# Fitting a minibinder to a plant helical domain

A phenylalanine sits on a helix of the target, with a tyrosine and acidic side chains nearby. It is a landmark of this site on a bifunctional inhibitor/plant lipid transfer protein/seed storage helical domain-containing protein from fabids.

Target sequence: MTRPIVFLIFLLVVSRLDMSHQSNLAQYPVCEPVFEYFPDCLAFLVGFYSVPTKICCRHVEKLNKLAKHGLGPRTICFCIQASVKGTQPRLLASRINSLPIMCHTHLSFPISDSMDCNK

Starting 76-residue minibinder: ENYTTAEQIERVQRYLRALAGLQGKFEEFEREAEASEEDAEHFLRFIREQMAKTRARARAAQAEERRLLRQYRREQ

Predicted starting complex, target first:
Amino acid sequence: MTRPIVFLIFLLVVSRLDMSHQSNLAQYPVCEPVFEYFPDCLAFLVGFYSVPTKICCRHVEKLNKLAKHGLGPRTICFCIQASVKGTQPRLLASRINSLPIMCHTHLSFPISDSMDCNK
Amino acid sequence: ENYTTAEQIERVQRYLRALAGLQGKFEEFEREAEASEEDAEHFLRFIREQMAKTRARARAAQAEERRLLRQYRREQ
Repeated sequence: MTRPIVFLIFLLVVSRLDMSHQSNLAQYPVCEPVFEYFPDCLAFLVGFYSVPTKICCRHVEKLNKLAKHGLGPRTICFCIQASVKGTQPRLLASRINSLPIMCHTHLSFPISDSMDCNK
Repeated sequence: ENYTTAEQIERVQRYLRALAGLQGKFEEFEREAEASEEDAEHFLRFIREQMAKTRARARAAQAEERRLLRQYRREQ
């Protein structure tokens, strides 16, 4: 007995990988500042540090400027999503909410524990 | 301060998992750039630099984990 549905799933996966490679590579260089600045906030956002570091807070300000005057807020969100979505542990919603308060600033880009950039 | 040694160990281990996840994503981006027909020399150098920074963060956190494990054993 043949397995035609397994063959069709394989073909769909292969064609999505080809399209995904083209799209992802076109967008990765635009994410460079996000990949540089965002990781310094991970220790706070996942609950290891009790407060954000000065470097994390400076990098939030740089990301805010990029949101307003450069990449736009959705692009920043997509770059953060590309770096953390689907990994464990998730970012803590309580830490996302307190980050701007503790850094004495605001967030000019969307970020959530689900990493849904349409919110 | 307000956390027990066991709670501090759990927190640093959570951070180490987050760093491993980030490293895995950067390794995926590296592989995709290496497989591309486009010249990705700048991006590859950049992403490898970010991967090296992530490894350094992990090494520092692992040193803290070892310190906390020694402290925990002393408290037993």

That phenylalanine is the target's F35. The binder's first helix runs past it, from the target's F48 toward Y28, while its second helix faces the target's E32, E36 and D40. Every structure and change in binding described here is predicted, not measured. Each step mutates the current lead, initially the starting design, and is compared with it.

## 1. Y15Q and K25R

Do Y15Q and K25R disrupt the binder's association with the target?

Prediction: Yes, severely, and the starting design remains the lead.

On the first helix, Y15 rests against the target's L42, A43, V46 and F48, while K25 lies along S83 and T87 and hydrogen-bonds to the K85 backbone. The variant has no reliable pose. Polar glutamine probably covers the hydrophobic patch poorly, though the bulkier tip of arginine may also matter.

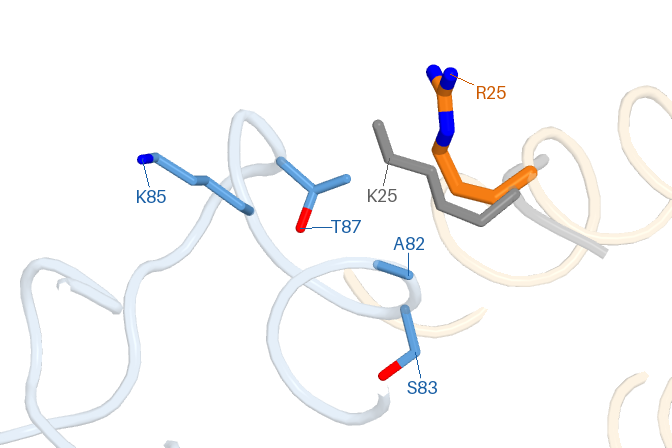
K25R near the target's S83, K85 and T87, overlaid on the earlier pose, with the old side chain gray, the new one orange and target residues blue. These views use one predicted model apiece and draw its polar contacts as dashes; only those that persist from model to model count as bonds in the text.

## 2. A18V and F29S

Do A18V and F29S sacrifice binding strength?

Prediction: Yes, a great deal of it, and the lead stays.

The binder's A18 tucks against the target's V46 and P89. Farther along the first helix, F29 meets the target's Y28, F35 and A82. The variant cannot be placed with confidence. Branched valine may crowd a snug spot, and small, polar serine may leave the aromatic patch uncovered.

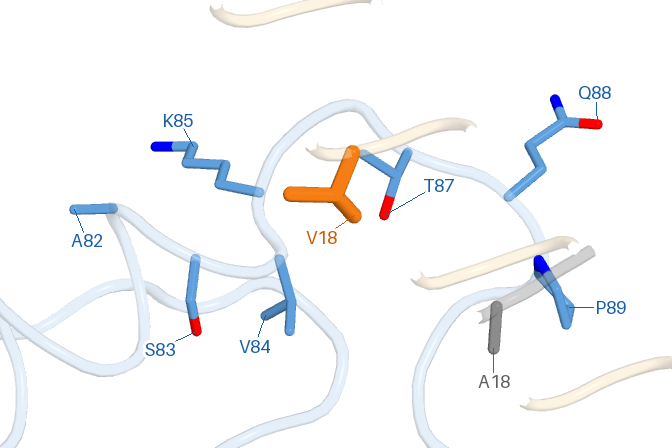
A18V near the target's T87, Q88 and P89, overlaid on the earlier pose.

## 3. R17T and F29T

How do R17T and F29T change affinity for the target?

Prediction: They probably lower it sharply, so neither is kept.

R17, on the first helix, only grazes the target's Q88 and P89. No dependable pose emerges, and threonine, like serine, seems too short and polar to replace F29 against the target's rings. R17T may contribute too.

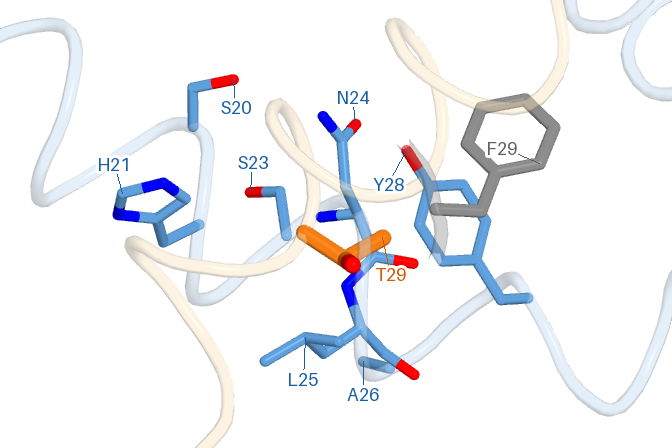
F29T near the target's N24, L25 and Y28, overlaid on the earlier pose.

## 4. V12S and R14F

Do V12S and R14F disrupt association?

Prediction: Yes, badly, and both are dropped.

Early in the first helix, V12 touches the target's F48, while R14 leans on P89 and hydrogen-bonds to the V46 backbone. The variant's placement is uncertain. Serine gives up a nonpolar surface, and phenylalanine puts a rigid ring where a flexible hydrogen-bond donor was. Either could be responsible.

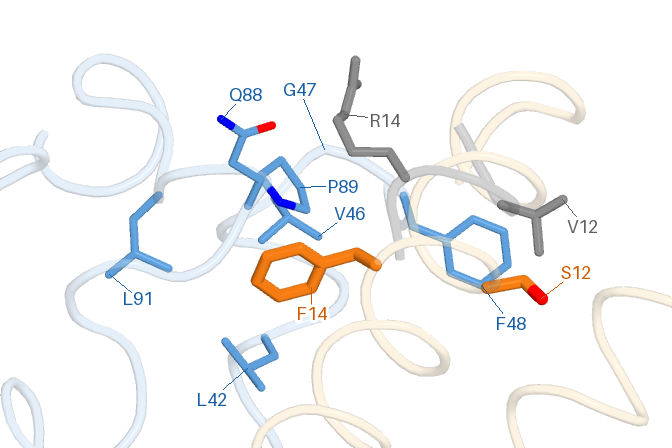
R14F and V12S near the target's V46, F48 and P89, overlaid on the earlier pose.

## 5. E28Q and F46H

Do E28Q and F46H sacrifice binding strength?

Prediction: No, strength improves, and this variant becomes the current lead.

On the second helix, F46 lies against the target's E32, F35 and E36. H46 keeps to the target's E32 and hydrogen-bonds to its backbone, while the binder's I47 now reaches F35 and Q50 meets F35 and E36. A smaller, polar ring may suit this acidic stretch and let its neighbors settle closer. On the first helix, E28 makes no lasting contact and neutral Q28 just brushes the target's Y28. The gain belongs to the pair.

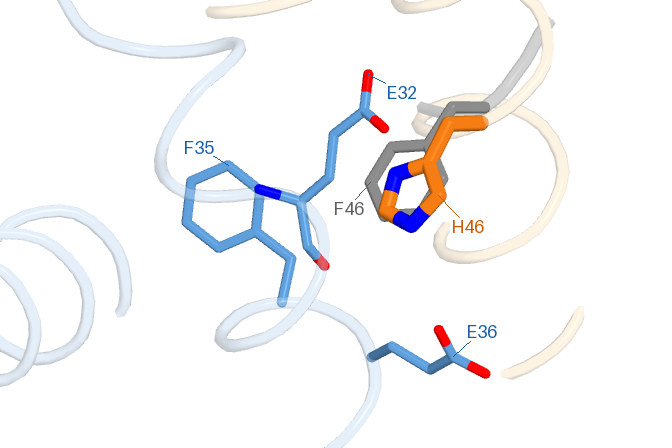
F46H beside the target's E32, F35 and E36.

## 6. V12W and H46A

How do V12W and H46A change affinity?

Prediction: They probably lower it greatly, and the lead stands.

No trustworthy pose is found. Alanine can neither cover the target's E32 as histidine does nor offer a side-chain hydrogen bond. Tryptophan may be too large for valine's place beside the target's F48.

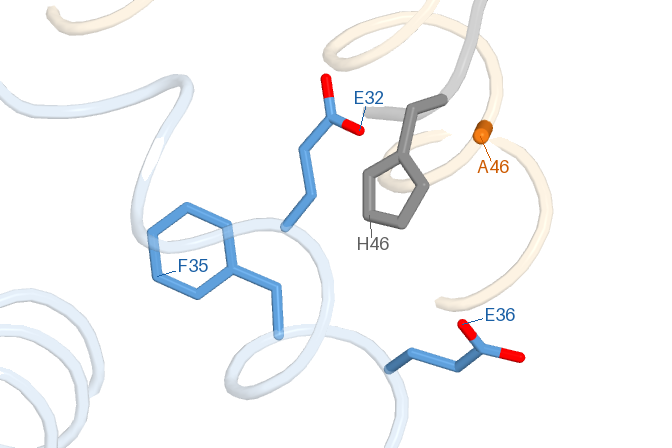
H46A near the target's E32, F35 and E36, overlaid on the earlier pose.

## 7. A33V and F43M

Do A33V and F43M disrupt association?

Prediction: No, association is essentially unaffected, and the lead is retained.

On the second helix, F43 spans the target's L25, Y28, P29, E32 and F35, whereas M43 keeps only Y28 and P29. On the first, V33 touches the target's L25 more lightly than A33 does. The binder's F26 and H46 pick up the target's Y28, perhaps offsetting these losses and others, including I47's hold on F35.

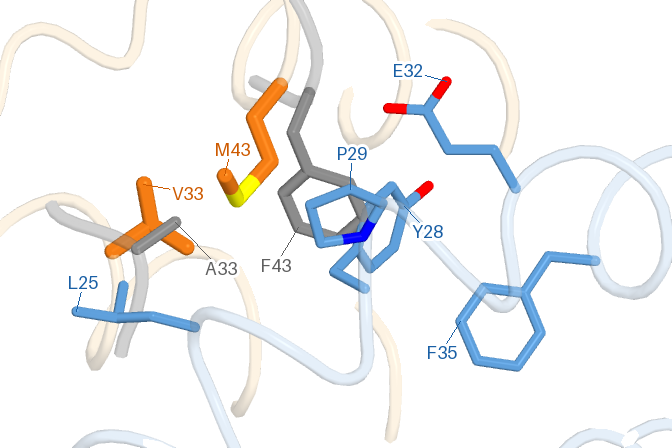
F43M and A33V beside the target's L25, Y28, P29, E32 and F35.

## 8. L19Y and R57M

Do L19Y and R57M sacrifice binding strength?

Prediction: Yes, heavily, so both are discarded.

L19, on the first helix, skims the target's L42. Y19 presses on L42 and A43 and hydrogen-bonds to the P39 and A43 backbones, but the binder's Y15 loses the target's V46. On the second helix, R57 rests on the target's P39 and forms a salt bridge with D40, while uncharged M57 only brushes D40. The lost charge pairing and disturbed Y15 packing may outweigh tyrosine's additions.

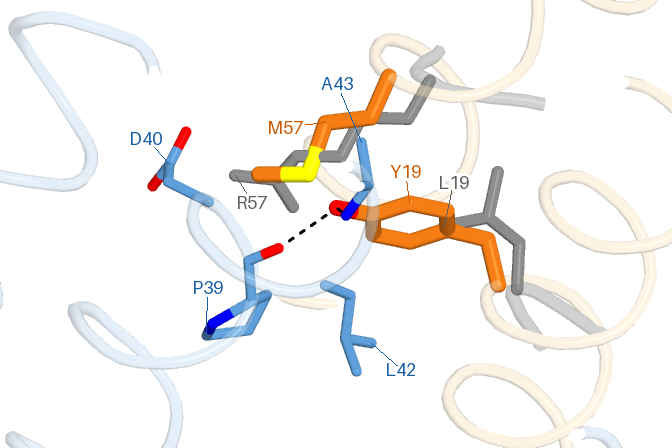
L19Y and R57M beside the target's P39, D40, L42 and A43.

## 9. E38D and Q50R

How do E38D and Q50R change affinity?

Prediction: They probably lower it steeply, leaving the lead in place.

E38, in the loop between the binder's helices, grazes the target's L25, and Q50 lies on F35 and E36. The variant has no convincing pose. Arginine might pair with the target's E36 but could be too long for the space, and the shortened loop side chain may also count.

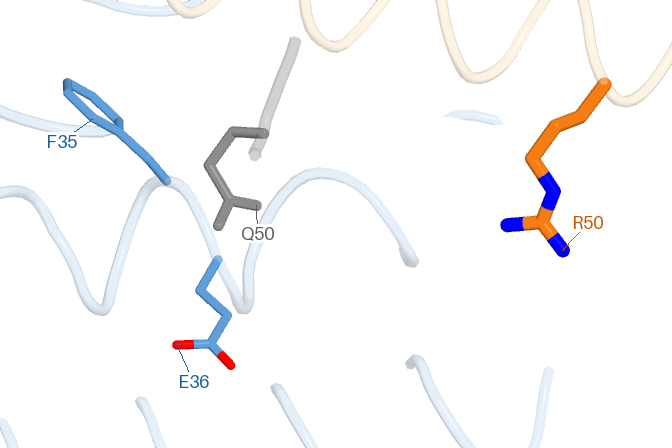
Q50R near the target's F35 and E36, overlaid on the earlier pose.

## 10. E32S and Q50D

Do E32S and Q50D disrupt association?

Prediction: Yes, profoundly, and neither goes forward.

The binder's E32, late in the first helix, hydrogen-bonds to the target's S23 and Y28, probably beyond serine's reach. Aspartate at position 50 would put negative charge near the target's E36. Both are plausible problems, but the pose is too uncertain to confirm either.

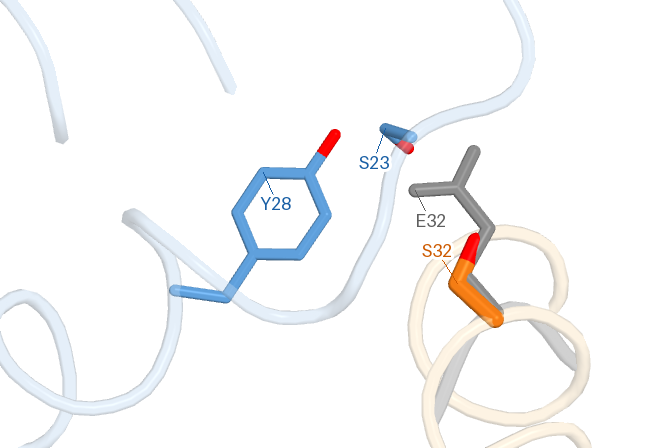
E32S near the target's S23 and Y28, overlaid on the earlier pose.

## 11. R17I and K53H

Do R17I and K53H sacrifice binding strength?

Prediction: Yes, by a wide margin, and the lead holds.

I17 sits more firmly than R17 on the target's Q88 and P89, and the binder's A18 gains a backbone hydrogen bond with Q88. On the second helix, H53 loses K53's faint touch on the target's E36, and R57 leaves P39. These contacts hardly explain so large a drop. Removing positive charge near an acidic surface may contribute.

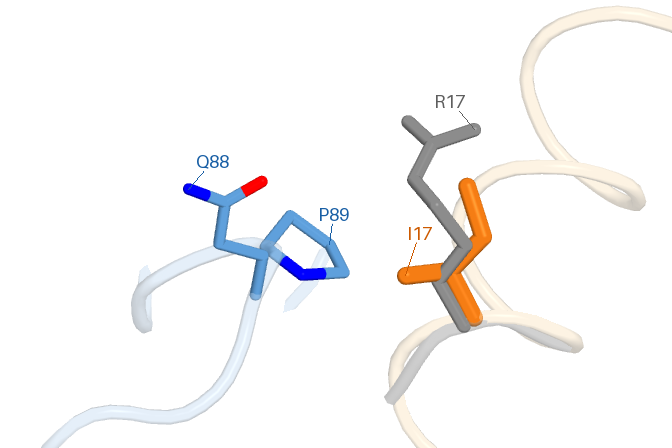
R17I beside the target's Q88 and P89.

## 12. Y3F and Y15E

How do Y3F and Y15E change affinity?

Prediction: They probably lower it drastically, and both are set aside.

Y3, in the binder's opening loop, merely skims the target's S50 and R95, and phenylalanine keeps its ring. The variant lacks a credible pose. Y15E is the likelier cause, since glutamate, like glutamine, is a polar substitute for a ring on a hydrophobic patch.

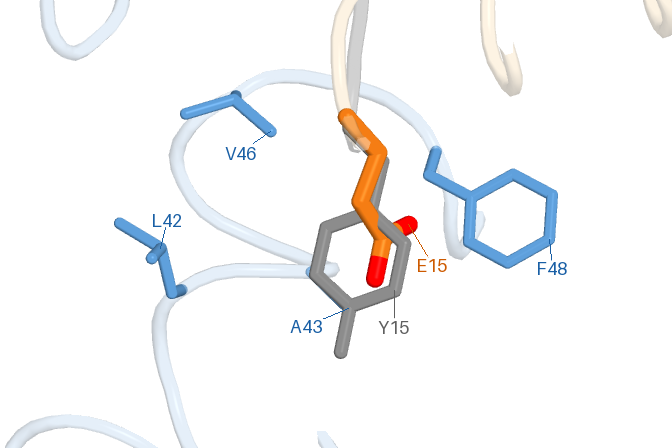
Y15E near the target's L42, A43, V46 and F48, overlaid on the earlier pose.

## 13. F29M and E37D

Do F29M and E37D disrupt association?

Prediction: No, association is promoted, and both join Q28 and H46 in the current lead.

M29 keeps F29's contacts with the target's Y28, F35 and A82. Together with the serine and threonine variants, this suggests the position needs nonpolar bulk but not necessarily a ring. In the connecting loop, D37 meets the target's H21, where E37 has no stable partner. Either mutation could supply the gain.

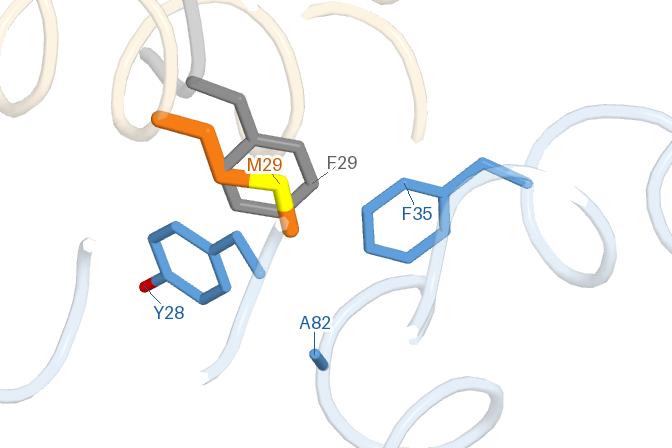
F29M beside the target's Y28, F35 and A82.

## 14. L22N and F43V

Do L22N and F43V sacrifice binding strength?

Prediction: Yes, strength is sacrificed, so the lead is unchanged.

L22, midway along the first helix, touches the target's P39 and S83. N22 instead meets L42 and hydrogen-bonds to the S83 backbone. V43 keeps the target's Y28 and P29 but trades its E32 for L25. Elsewhere, the binder's A18 leaves L42 and I47 leaves F35. Rearranged hydrogen bonds apparently do not repay the reduced nonpolar bulk.

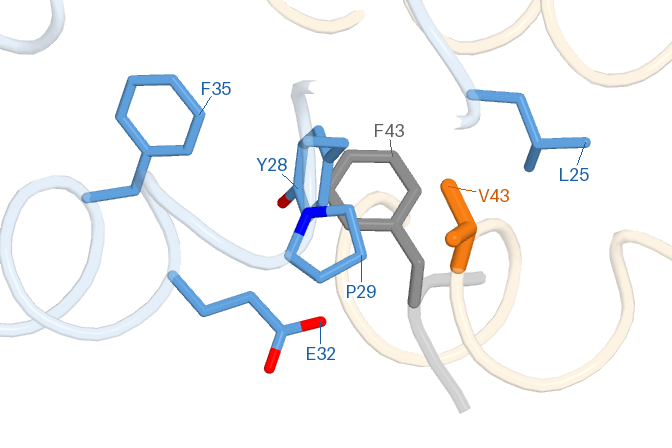
F43V beside the target's L25, Y28, P29, E32 and F35.

## 15. R14E and E32L

How do R14E and E32L change affinity?

Prediction: They probably leave it about unchanged, and neither is adopted.

E14 stays on the target's P89 but loses R14's hydrogen bond to V46. The binder's L32 replaces a hydrogen bond to the target's Y28 with packing on L25 and Y28. The binder's F43 also gains L25 and F35, and E64 reaches F48. Added packing may balance the lost polar contacts.

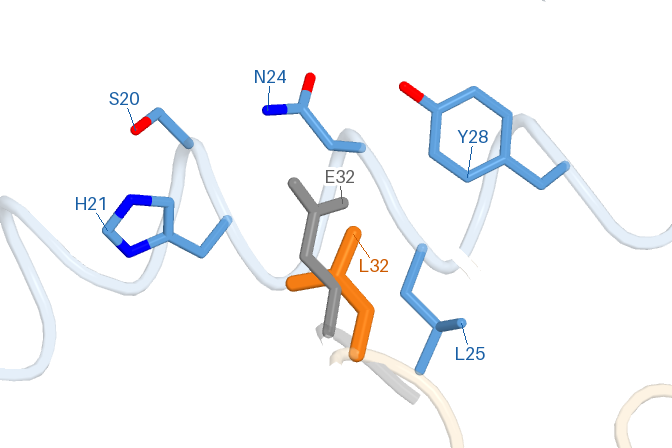
E32L beside the target's N24, L25 and Y28.

## 16. E38L and H46F

Do E38L and H46F disrupt association?

Prediction: No, association is largely unaffected, and the lead continues.

L38 loses E38's contact with the target's L25. F46 gives up histidine's backbone hydrogen bond and again covers the target's E32, F35 and E36, while the binder's I47 and Q50 withdraw. These seem to be alternative ways of covering one surface, which cautions against crediting histidine alone in step 5.

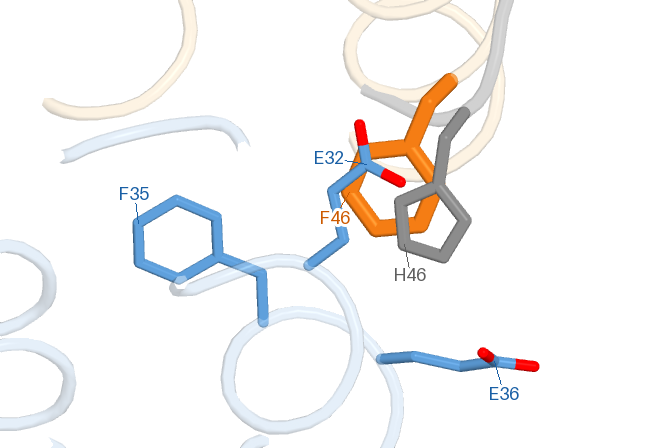
H46F beside the target's E32, F35 and E36.

## 17. E38D and Q50Y

Do E38D and Q50Y sacrifice binding strength?

Prediction: Yes, much of it, and both are left behind.

Y50 keeps Q50's contacts with the target's F35 and E36, and adds packing and a backbone hydrogen bond at the target's E32. However, the binder's I47 loses F35 and D38 loses L25. The contacts do not account well for the size of the fall. E38D also appears in step 9, so position 50 cannot take all the blame.

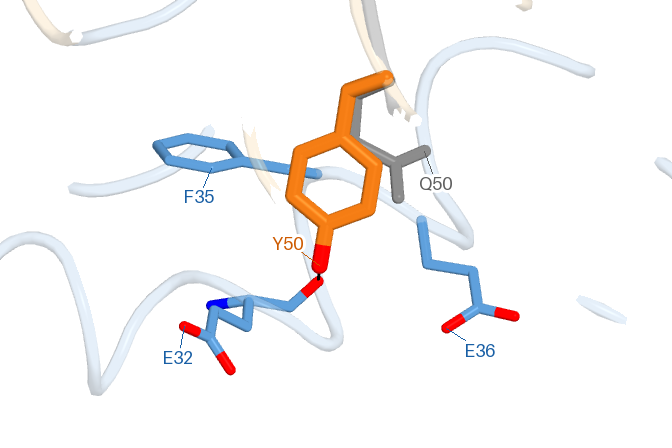
Q50Y beside the target's E32, F35 and E36.

## 18. Q8G and R14A

How do Q8G and R14A change affinity?

Prediction: They probably leave it much the same, and the lead is kept.

Neither Q8 nor G8, early in the first helix, engages the target steadily. A14 loses the hydrogen bond to the target's V46 and only grazes P89, while the binder's E64 gains F48. As with R14E, that hydrogen bond appears dispensable, which points toward V12S or phenylalanine's bulk in step 4.

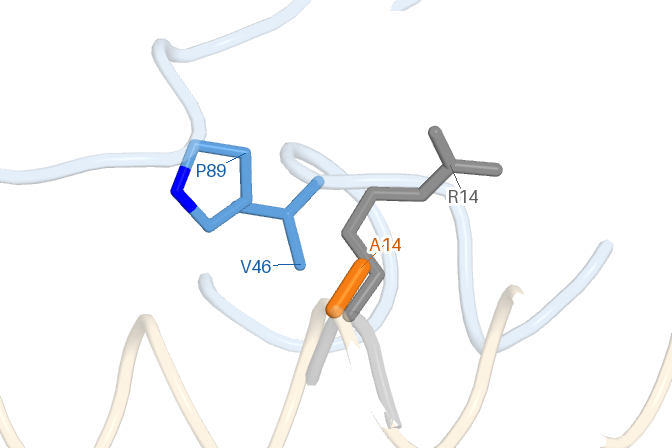
R14A beside the target's V46 and P89.

## What does this target want from a binder?

The best design comes from step 13 and carries E28Q, F29M, E37D and F46H. It is predicted to bind far better than the start, with a confidently modelled interface.

Final sequence: ENYTTAEQIERVQRYLRALAGLQGKFEQMEREAEASDEDAEHFLRHIREQMAKTRARARAAQAEERRLLRQYRREQ

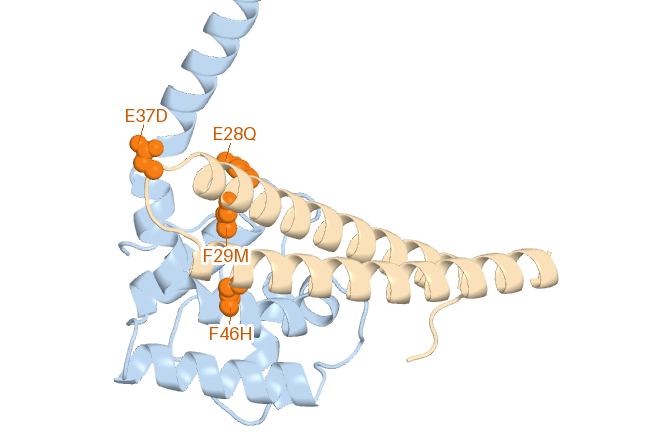
The final complex, with the target pale blue, the binder pale orange and side chains that differ from the start as orange spheres.

The predictions favor nonpolar coverage along the first helix: V12 against the target's F48, aromatic Y15 over L42, A43, V46 and F48, small A18 beside P89, L22 against P39, and methionine or phenylalanine at 29 against Y28, F35 and A82. On the second helix they favor a sizable hydrophobic side chain at 43 for the target's Y28 and P29, histidine or phenylalanine at 46, neutral Q50 beside F35 and E36, and positive R57 opposite D40. Binder position 14 accepts glutamate or alanine, and 32 accepts leucine.

They argue against polar replacements at binder positions 15 and 22, small polar ones at 29, and the tested substitutions at 12, 17 and 50. Because the mutations come in pairs, these preferences are inferences. Extra contacts alone do not ensure better predicted binding, as the variants carrying Y19, I17 and Y50 show.